# Shaping a minibinder against L-dopachrome isomerase

A phenylalanine near the C-terminus of L-dopachrome isomerase from Agaricomycetes offers a binder a broad, nonpolar ring to gather around. Here a 92-residue minibinder takes on that site.

Target sequence: MPALVITTNVKVPDIRVFIVEFSKFAAETLSKPEQYISVSYNYDENLSFHGTFDPAFLMVITSLNNINPEANEKYSKAFFGHFKERLGVPGERGYITFYDPGLAYLGHKATTFQTLFGS

Starting binder: SHPNRPFLEFLEESLRVAEAAEREYFRLARRIGPAAAARVFGAAAVLRKLPEIRALLPEYEAVRRREGGSDELSPEARRLLRRLKRVHLDYV

Predicted structure:
């Protein structure tokens, strides 16, 4: 299920090329199959960060059962490294939200994961 | 119908997609090696989790067949179902 929503003021030559590569990187980093990875890349030239318009990003990661302090340290290191390499964004110019909503608070197939798992 | 049908349908759908992805991974790995294929394919984790699901689902189904498919699950069937749910939660 992991859903990764990126907002950035960095424009890439081909957003779909970026997303195809990022989706596979995310699946490996989060240890979840790519068949459940979703990625949104939102280019916003007007994104400000710490009061300037220099390169920056925000990302929200919604994921089940793999969000915790220890794992989040590893995820943060990996994703910030990837954004520096691919977008040129330095580590001090981004935020990542790690969010596990719980089974009952995530809808899928017109129901919730709590209902799909039946417990 | 059976109270666990939605989960089993969800699991079976996930399994079909995962098996297709596994075939694609192995096809690529034969050409360029497993490490390179894992980077391109993106989720070696599927391959670590898939064997356990493959083992448990037929075992659960076999127990259910022996029990006549009643709505009430035996202790053995409940144990297998709990394991299936745990493994699948780590997968999704």
């Amino acid at each position: 299920m992991p859903a990764l929503v990126i907002t950035t003021n960095v424009k890439v030559p081909d957003i779909r090329v970026f997303i195809v590569e990022f989706s596979k990187f995310a699946a490996e980093t989060l240890s979840k199959p790519e068949q459940y990875i979703s990625v949104s890349y939102n280019y916003d030239e007007n994104l400000s960060f710490h009061g300037t318009f220099d390169p920056a990003f925000l990302m929200v990661i919604t994921s089940l059962n793999n969000i915790n302090p220890e794992a989040n340290e590893k995820y943060s290191k990996a994703f910030f490294g990837h954004f520096k390499e691919r977008l040129g964004v330095p580590g001090e110019r981004g935020y990542i939200t790690f969010y596990d909503p719980g089974l009952a608070y995530l809808g899928h197939k017109a129901t919730t994961f709590q209902t799909l798992f039946g417990s | 119908s059976h109270p666990n049908r939605p989960f089993l349908e969800f699991l079976e759908e996930s399994l079909r997609v995962a098996e297709a992805a596994e075939r694609e991974y192995f096809r690529l790995a034969r050409r360029i090696g497993p490490a390179a294929a894992a980077r391109v394919f993106g989720a070696a984790a599927v391959l670590r989790k898939l064997p356990e699901i493959r083992a448990l689902l037929p075992e659960y189904e076999a127990v259910r067949r022996r029990e006549g498919g009643s709505d009430e699950l035996s202790p053995e069937a409940r144990r297998l179902l709990r394991r299936l749910k745990r493994v699948h939660l780590d997968y999704v």

That phenylalanine is the target's F117, which meets the binder's first and fourth helices. The binder also covers the target's stretch from S31 to Y36. Every structure and binding effect below is a computed prediction, plausible but unmeasured. Each trial is compared with the reference, the best design up to that point.

## Trial 1: F7I

Binder F7, in helix 1, rests against target F117 and shares a backbone hydrogen bond with L116. Can isoleucine take its place?

Prediction: A large loss, with no reliable placement of the binder. A branched side chain may be a poor substitute for the flat ring.

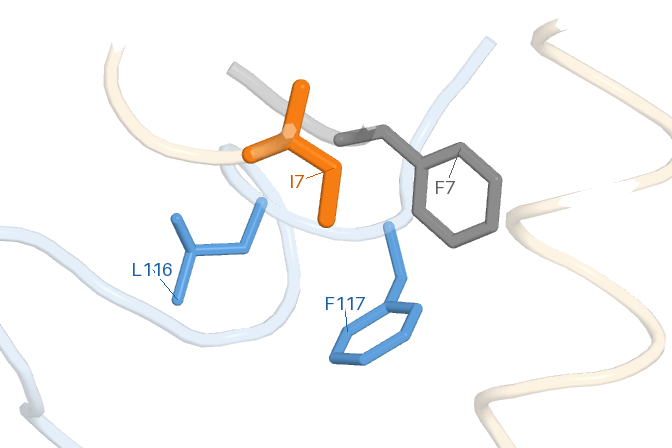
F7I beside target L116 and F117, with the old side chain gray, the new one orange and target residues blue. The close-ups each come from a single predicted structure, whose polar contacts are dashed; only those that persist from model to model count as bonds in the text.

## Trial 2: F41L

In helix 2, binder F41 only grazes target K24 and E34. What does leucine do here?

Prediction: The variant is expected to be a stronger binder and becomes the reference. L41 grazes the same residues, while binder D90 loses its hydrogen bond to target N65. These contacts do not explain the gain.

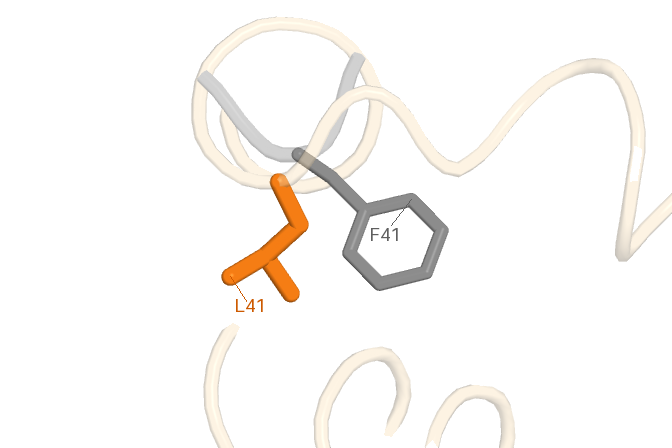
F41L, with no target residue near enough to draw.

## Trial 3: G42A

Binder G42 sits in a loop, just within reach of target K24 and A27. Does adding a methyl group matter?

Prediction: A gain, so G42A joins F41L in the reference. A42 settles against target K24, and binder L89 picks up target L64. The methyl probably adds useful packing, and alanine may also stiffen the loop.

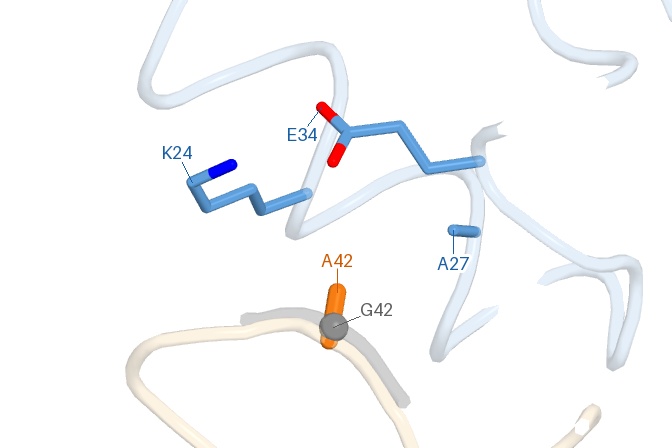
G42A with target K24, A27 and E34.

## Trial 4: V17A

Binder V17, in helix 1, leans on target Q35. How does the smaller alanine fare?

Prediction: Weaker binding is expected. A17 hardly reaches Q35, and binder F10 loses contact with target Y36. Valine's extra carbons seem to keep this patch snug.

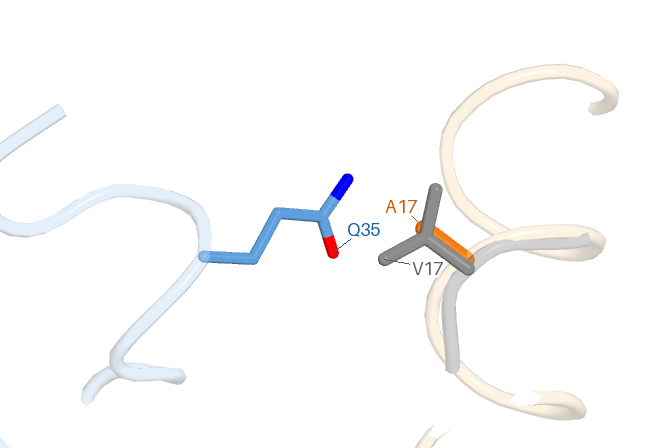
V17A next to target Q35.

## Trial 5: L89E

In helix 4, binder L89 nestles among target L64, N65, L103 and F117, its backbone hydrogen-bonded to K32. What happens with glutamate?

Prediction: The change brings a large predicted loss. E89 gains a hydrogen bond to N65 and still meets L103 and F117, but gives up L64 and K32. Contacts shift elsewhere too, with binder V46 leaving target P33. Placing a charge among nonpolar groups likely costs more than the new bond returns.

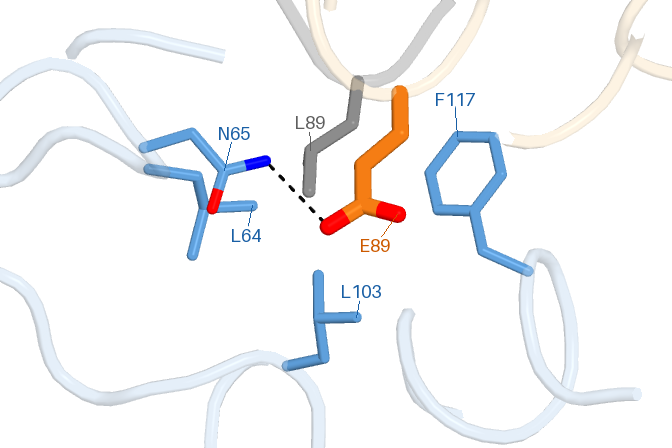
L89E among target L64, N65, L103 and F117.

## Trial 6: F7D

Binder F7 lies against target F117 and bonds to the backbone of L116. Could a short, charged aspartate serve?

Prediction: This is expected to be a far weaker binder, and its position on the target is uncertain. A carboxylate presumably cannot replace the nonpolar contact between two rings.

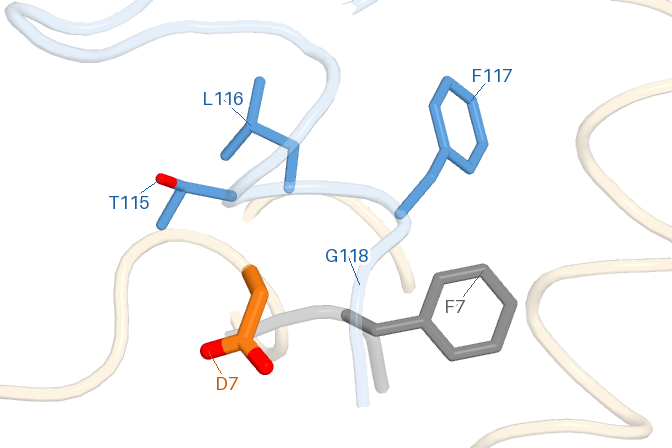
F7D near target T115, L116, F117 and G118.

## Trial 7: E13Q, L41F, A42E and A45G

Binder E13, in helix 1, forms a salt bridge with target K109. Binder L41 brushes target E34, A42 meets target K24, and A45 in helix 3 fits against target S31, K32 and P33. What if all four change?

Prediction: A large loss, leaving no dependable model of the complex. Neutralizing the salt bridge or putting flexible glycine in a helix could contribute, but neither is tested alone. L41F also reverses an earlier gain.

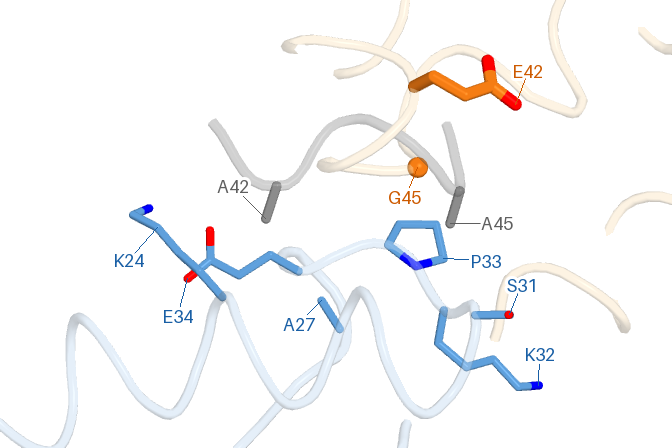
A45G and A42E with target K24, A27 and S31 through E34.

## Trial 8: F10W, S14K, R48N and Y91H

In helix 1, binder F10 touches target Y36, H108, K109, F113, L116 and F117, while binder S14 hydrogen-bonds to Y36. Binder R48 in helix 3 skims target S31, and binder Y91 in helix 4 covers target P33 and Y36. How does this combination fare?

Prediction: Much weaker binding is expected, and no clear binding arrangement emerges. Tryptophan and lysine may crowd the face of helix 1, though the individual effects cannot be separated.

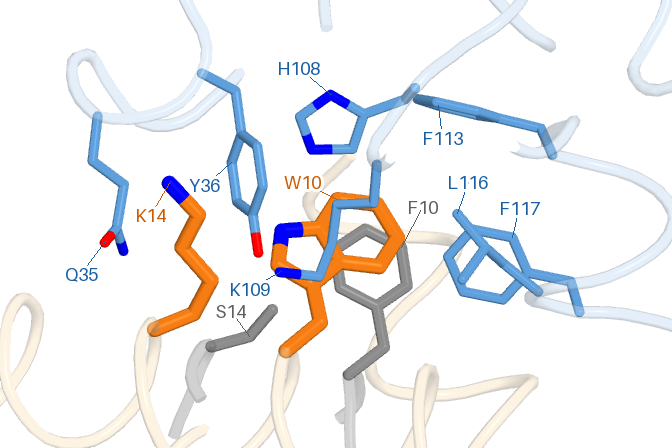
F10W and S14K with target Q35, Y36, H108, K109, F113, L116 and F117.

## Trial 9: V40F

Binder V40, in helix 2, makes only glancing contact with target K24. What does a larger, aromatic side chain do?

Prediction: A loss. F40 has the same faint contact with K24, so the interface offers no clear explanation.

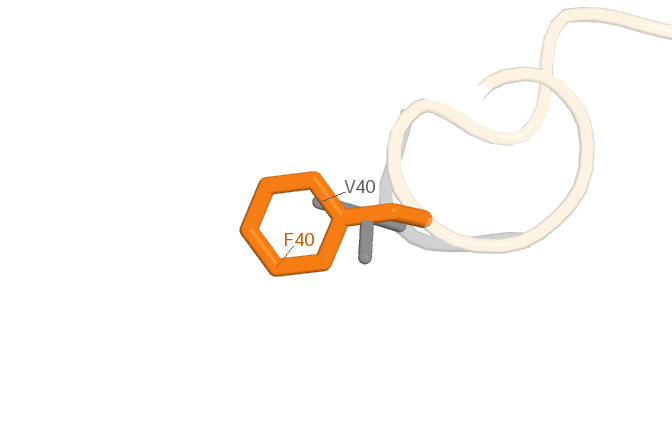
V40F, with no target residue close enough to appear.

## Trial 10: K49A

From helix 3, binder K49 hydrogen-bonds to the backbone of target S31. What follows from trimming it to alanine?

Prediction: The predicted loss is large, and the binder cannot be placed with confidence. Alanine's side chain cannot donate a hydrogen bond, which suggests that lysine's long polar reach helps position this helix.

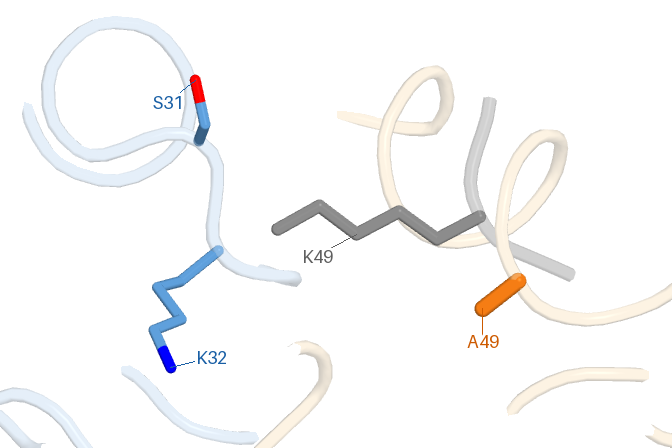
K49A beside target S31 and K32.

## Trial 11: L41R

Binder L41 lies at the interface's edge, lightly touching target E34. Does arginine suit a spot near that acidic residue?

Prediction: The variant is expected to bind far more weakly, with no trustworthy bound structure. Since both leucine and phenylalanine do better, this position may need a nonpolar side chain to support the binder's own fold.

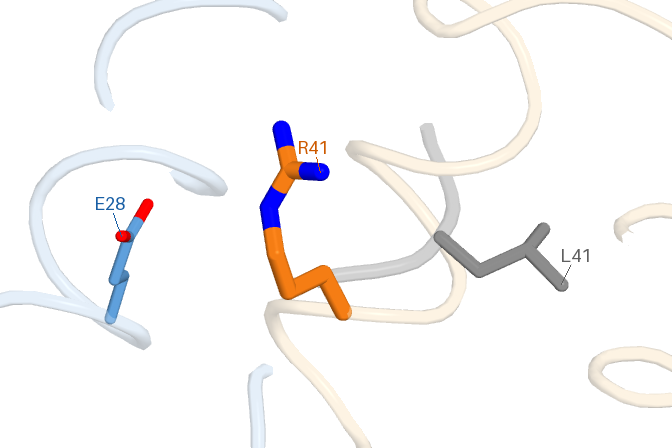
L41R laid onto the reference's pose, with target E28.

## Trial 12: V46Y

Binder V46, in helix 3, sits against the ring of target P33. How does tyrosine compare?

Prediction: A large loss. Y46 keeps the P33 contact and even adds a hydrogen bond to the backbone of target Q35, so the contacts do not account for the result. Its bulk may strain the fit.

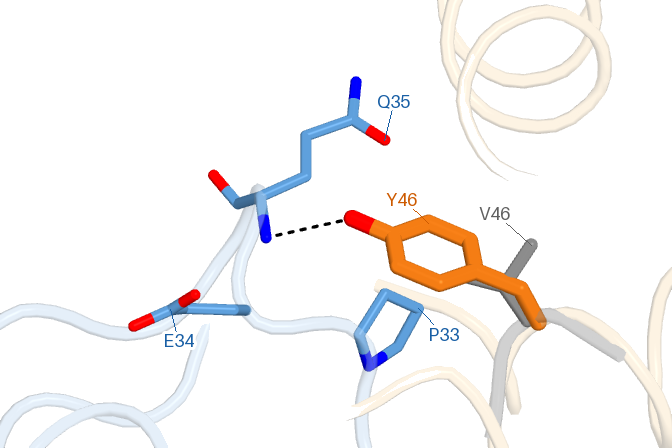
V46Y with target P33, E34 and Q35.

## Trial 13: F7V, K49R, L89F and V92E

Binder F7 meets target L116 and F117, K49 bonds to target S31, and L89 touches target K32, L64, N65, L103 and F117. The binder's terminal V92 contacts target Y36 and F117, with backbone bonds to M1 and K32. What comes of replacing them together?

Prediction: Binding is expected to fall sharply, and the complex is left unresolved. Losing the ring at position 7 or adding a charged side chain at 92 could each hurt, but no single change can be blamed.

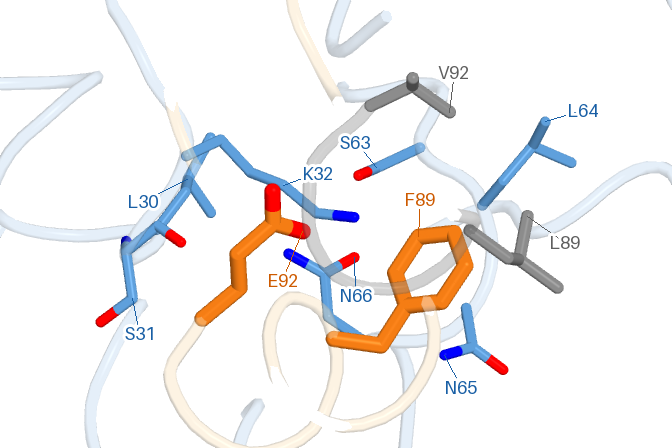
L89F and V92E laid onto the reference's pose, with target L30 through K32 and S63 through N66.

## Trial 14: F7L

Binder F7 pairs its ring with target F117 and its backbone with L116. Can leucine, which is nonpolar and comfortable in helices, do the job?

Prediction: Another large loss, without a well-defined binding mode. Taken with isoleucine and aspartate, this suggests that the position needs phenylalanine's shape or reach, beyond simple hydrophobicity.

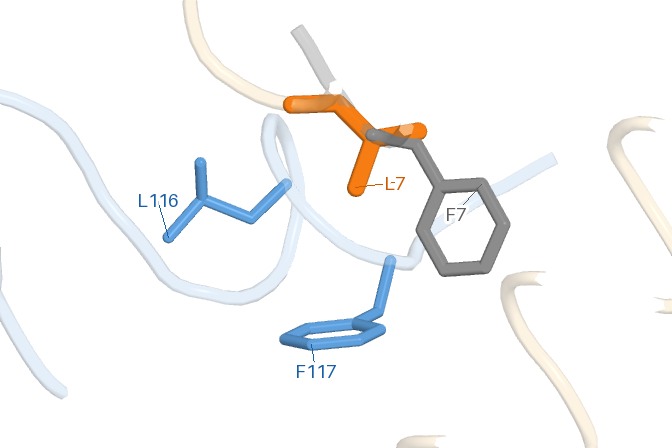
F7L beside target L116 and F117.

## Trial 15: V92G

Binder V92 tucks its side chain against target Y36 and F117 while its backbone bonds to M1 and K32. Is the backbone alone, as glycine, enough?

Prediction: A much weaker binder is expected, with no settled position on the target. Valine probably fills space by the aromatic rings and steadies the chain's end for hydrogen bonding.

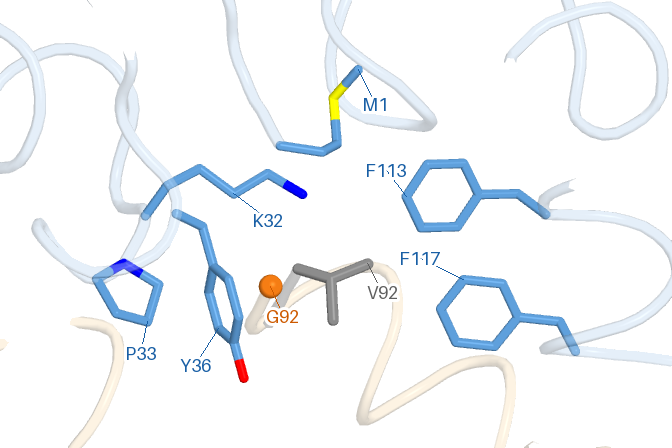
V92G among target M1, K32, P33, Y36, F113 and F117.

## Trial 16: V46K

Binder V46 makes a compact nonpolar contact with target P33. What about a long, flexible lysine?

Prediction: The result is a large predicted loss, and the binder's placement is unreliable. With tyrosine also faring poorly, the space beside P33 appears to favor a small nonpolar group.

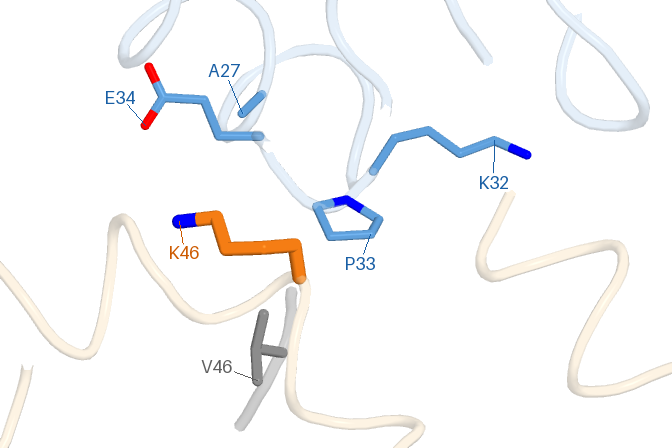
V46K with target A27, K32, P33 and E34.

## Trial 17: S14W

Binder S14 hydrogen-bonds to target Y36. What happens when tryptophan faces that tyrosine instead?

Prediction: A large loss, with no convincing docked arrangement. The indole is probably too big for the space serine occupies.

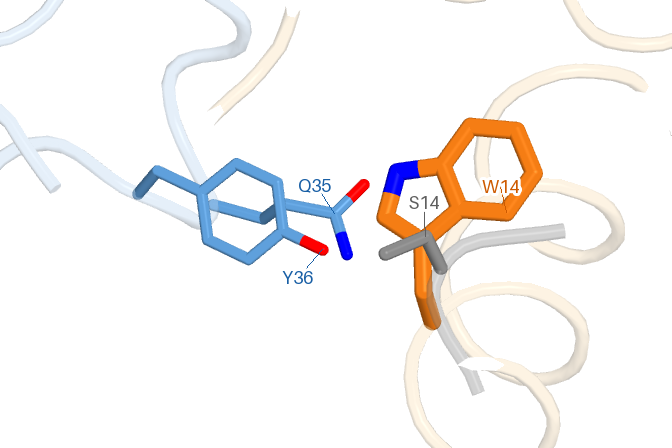
S14W beside target Q35 and Y36.

## Trial 18: S14D, A43V, L84I and D90N

Binder S14 bonds to target Y36, and binder D90 in helix 4 bonds through its backbone to target K32. Binder A43 (helix 3) and L84 (helix 4) have no lasting contact with the target. How do these changes fare together?

Prediction: The variant is expected to be a stronger binder, and all four changes enter the reference. D14 keeps the Y36 bond, presses against that ring and adds a backbone hydrogen bond to target Q35. N90 keeps K32 and restores the bond to target N65, while V43 and I84 stay off the interface.

Elsewhere, binder A42 reaches target E28, K49 bonds to target Y36, and V92 meets target F113. Binder F7 loses its backbone bond to target L116, and binder F10 leaves target Y36 and H108. The added polar contacts may explain the gain, but no change is isolated.

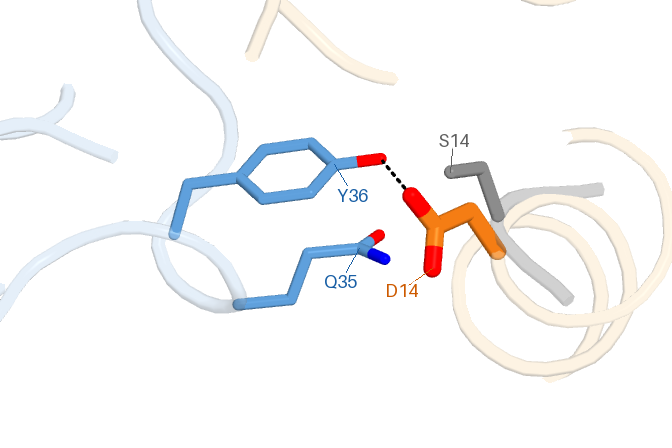
S14D beside target Q35 and Y36.

## The resulting design: S14D, F41L, G42A, A43V, L84I and D90N

The design from trial 18 is the best overall, with a large predicted gain over the start and a confidently modelled interface.

Final binder: SHPNRPFLEFLEEDLRVAEAAEREYFRLARRIGPAAAARVLAVAAVLRKLPEIRALLPEYEAVRRREGGSDELSPEARRLLRRIKRVHLNYV

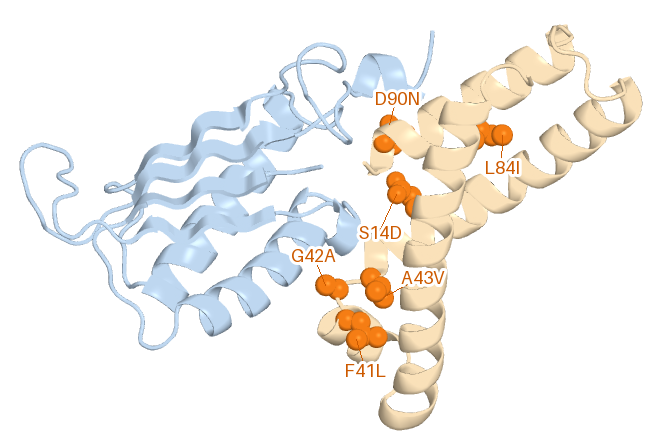
The final complex, with the target pale blue, the binder pale orange and side chains that differ from the start as orange spheres.

## What this target wants from a binder

The predictions favor a nonpolar cluster around target F117: phenylalanine at binder position 7, leucine at 89 and valine at 92, whose backbone also bonds to target M1 and K32. Binder F10 belongs to this cluster, though it is never changed alone.

Along the target's stretch from K24 to Y36, they favor compact binder side chains, with alanine at 42 and valine at 17 and 46, plus lysine at 49 as a hydrogen-bond donor. Position 14 appears to suit a small polar residue facing target Y36, and leucine is the best residue tried at 41. Binder A45, the E13 salt bridge to target K109 and the N90 bond to target N65 are reasonable to keep, although their support comes only from combined changes.

The predictions argue against removing the ring at binder position 7, placing charge at 7, 41, 46 or 89, putting bulky side chains at 14, 40 or 46, and trimming 17, 49 or 92. As L89E and V46Y suggest, an extra hydrogen bond is worth little when the side chain does not suit its surroundings.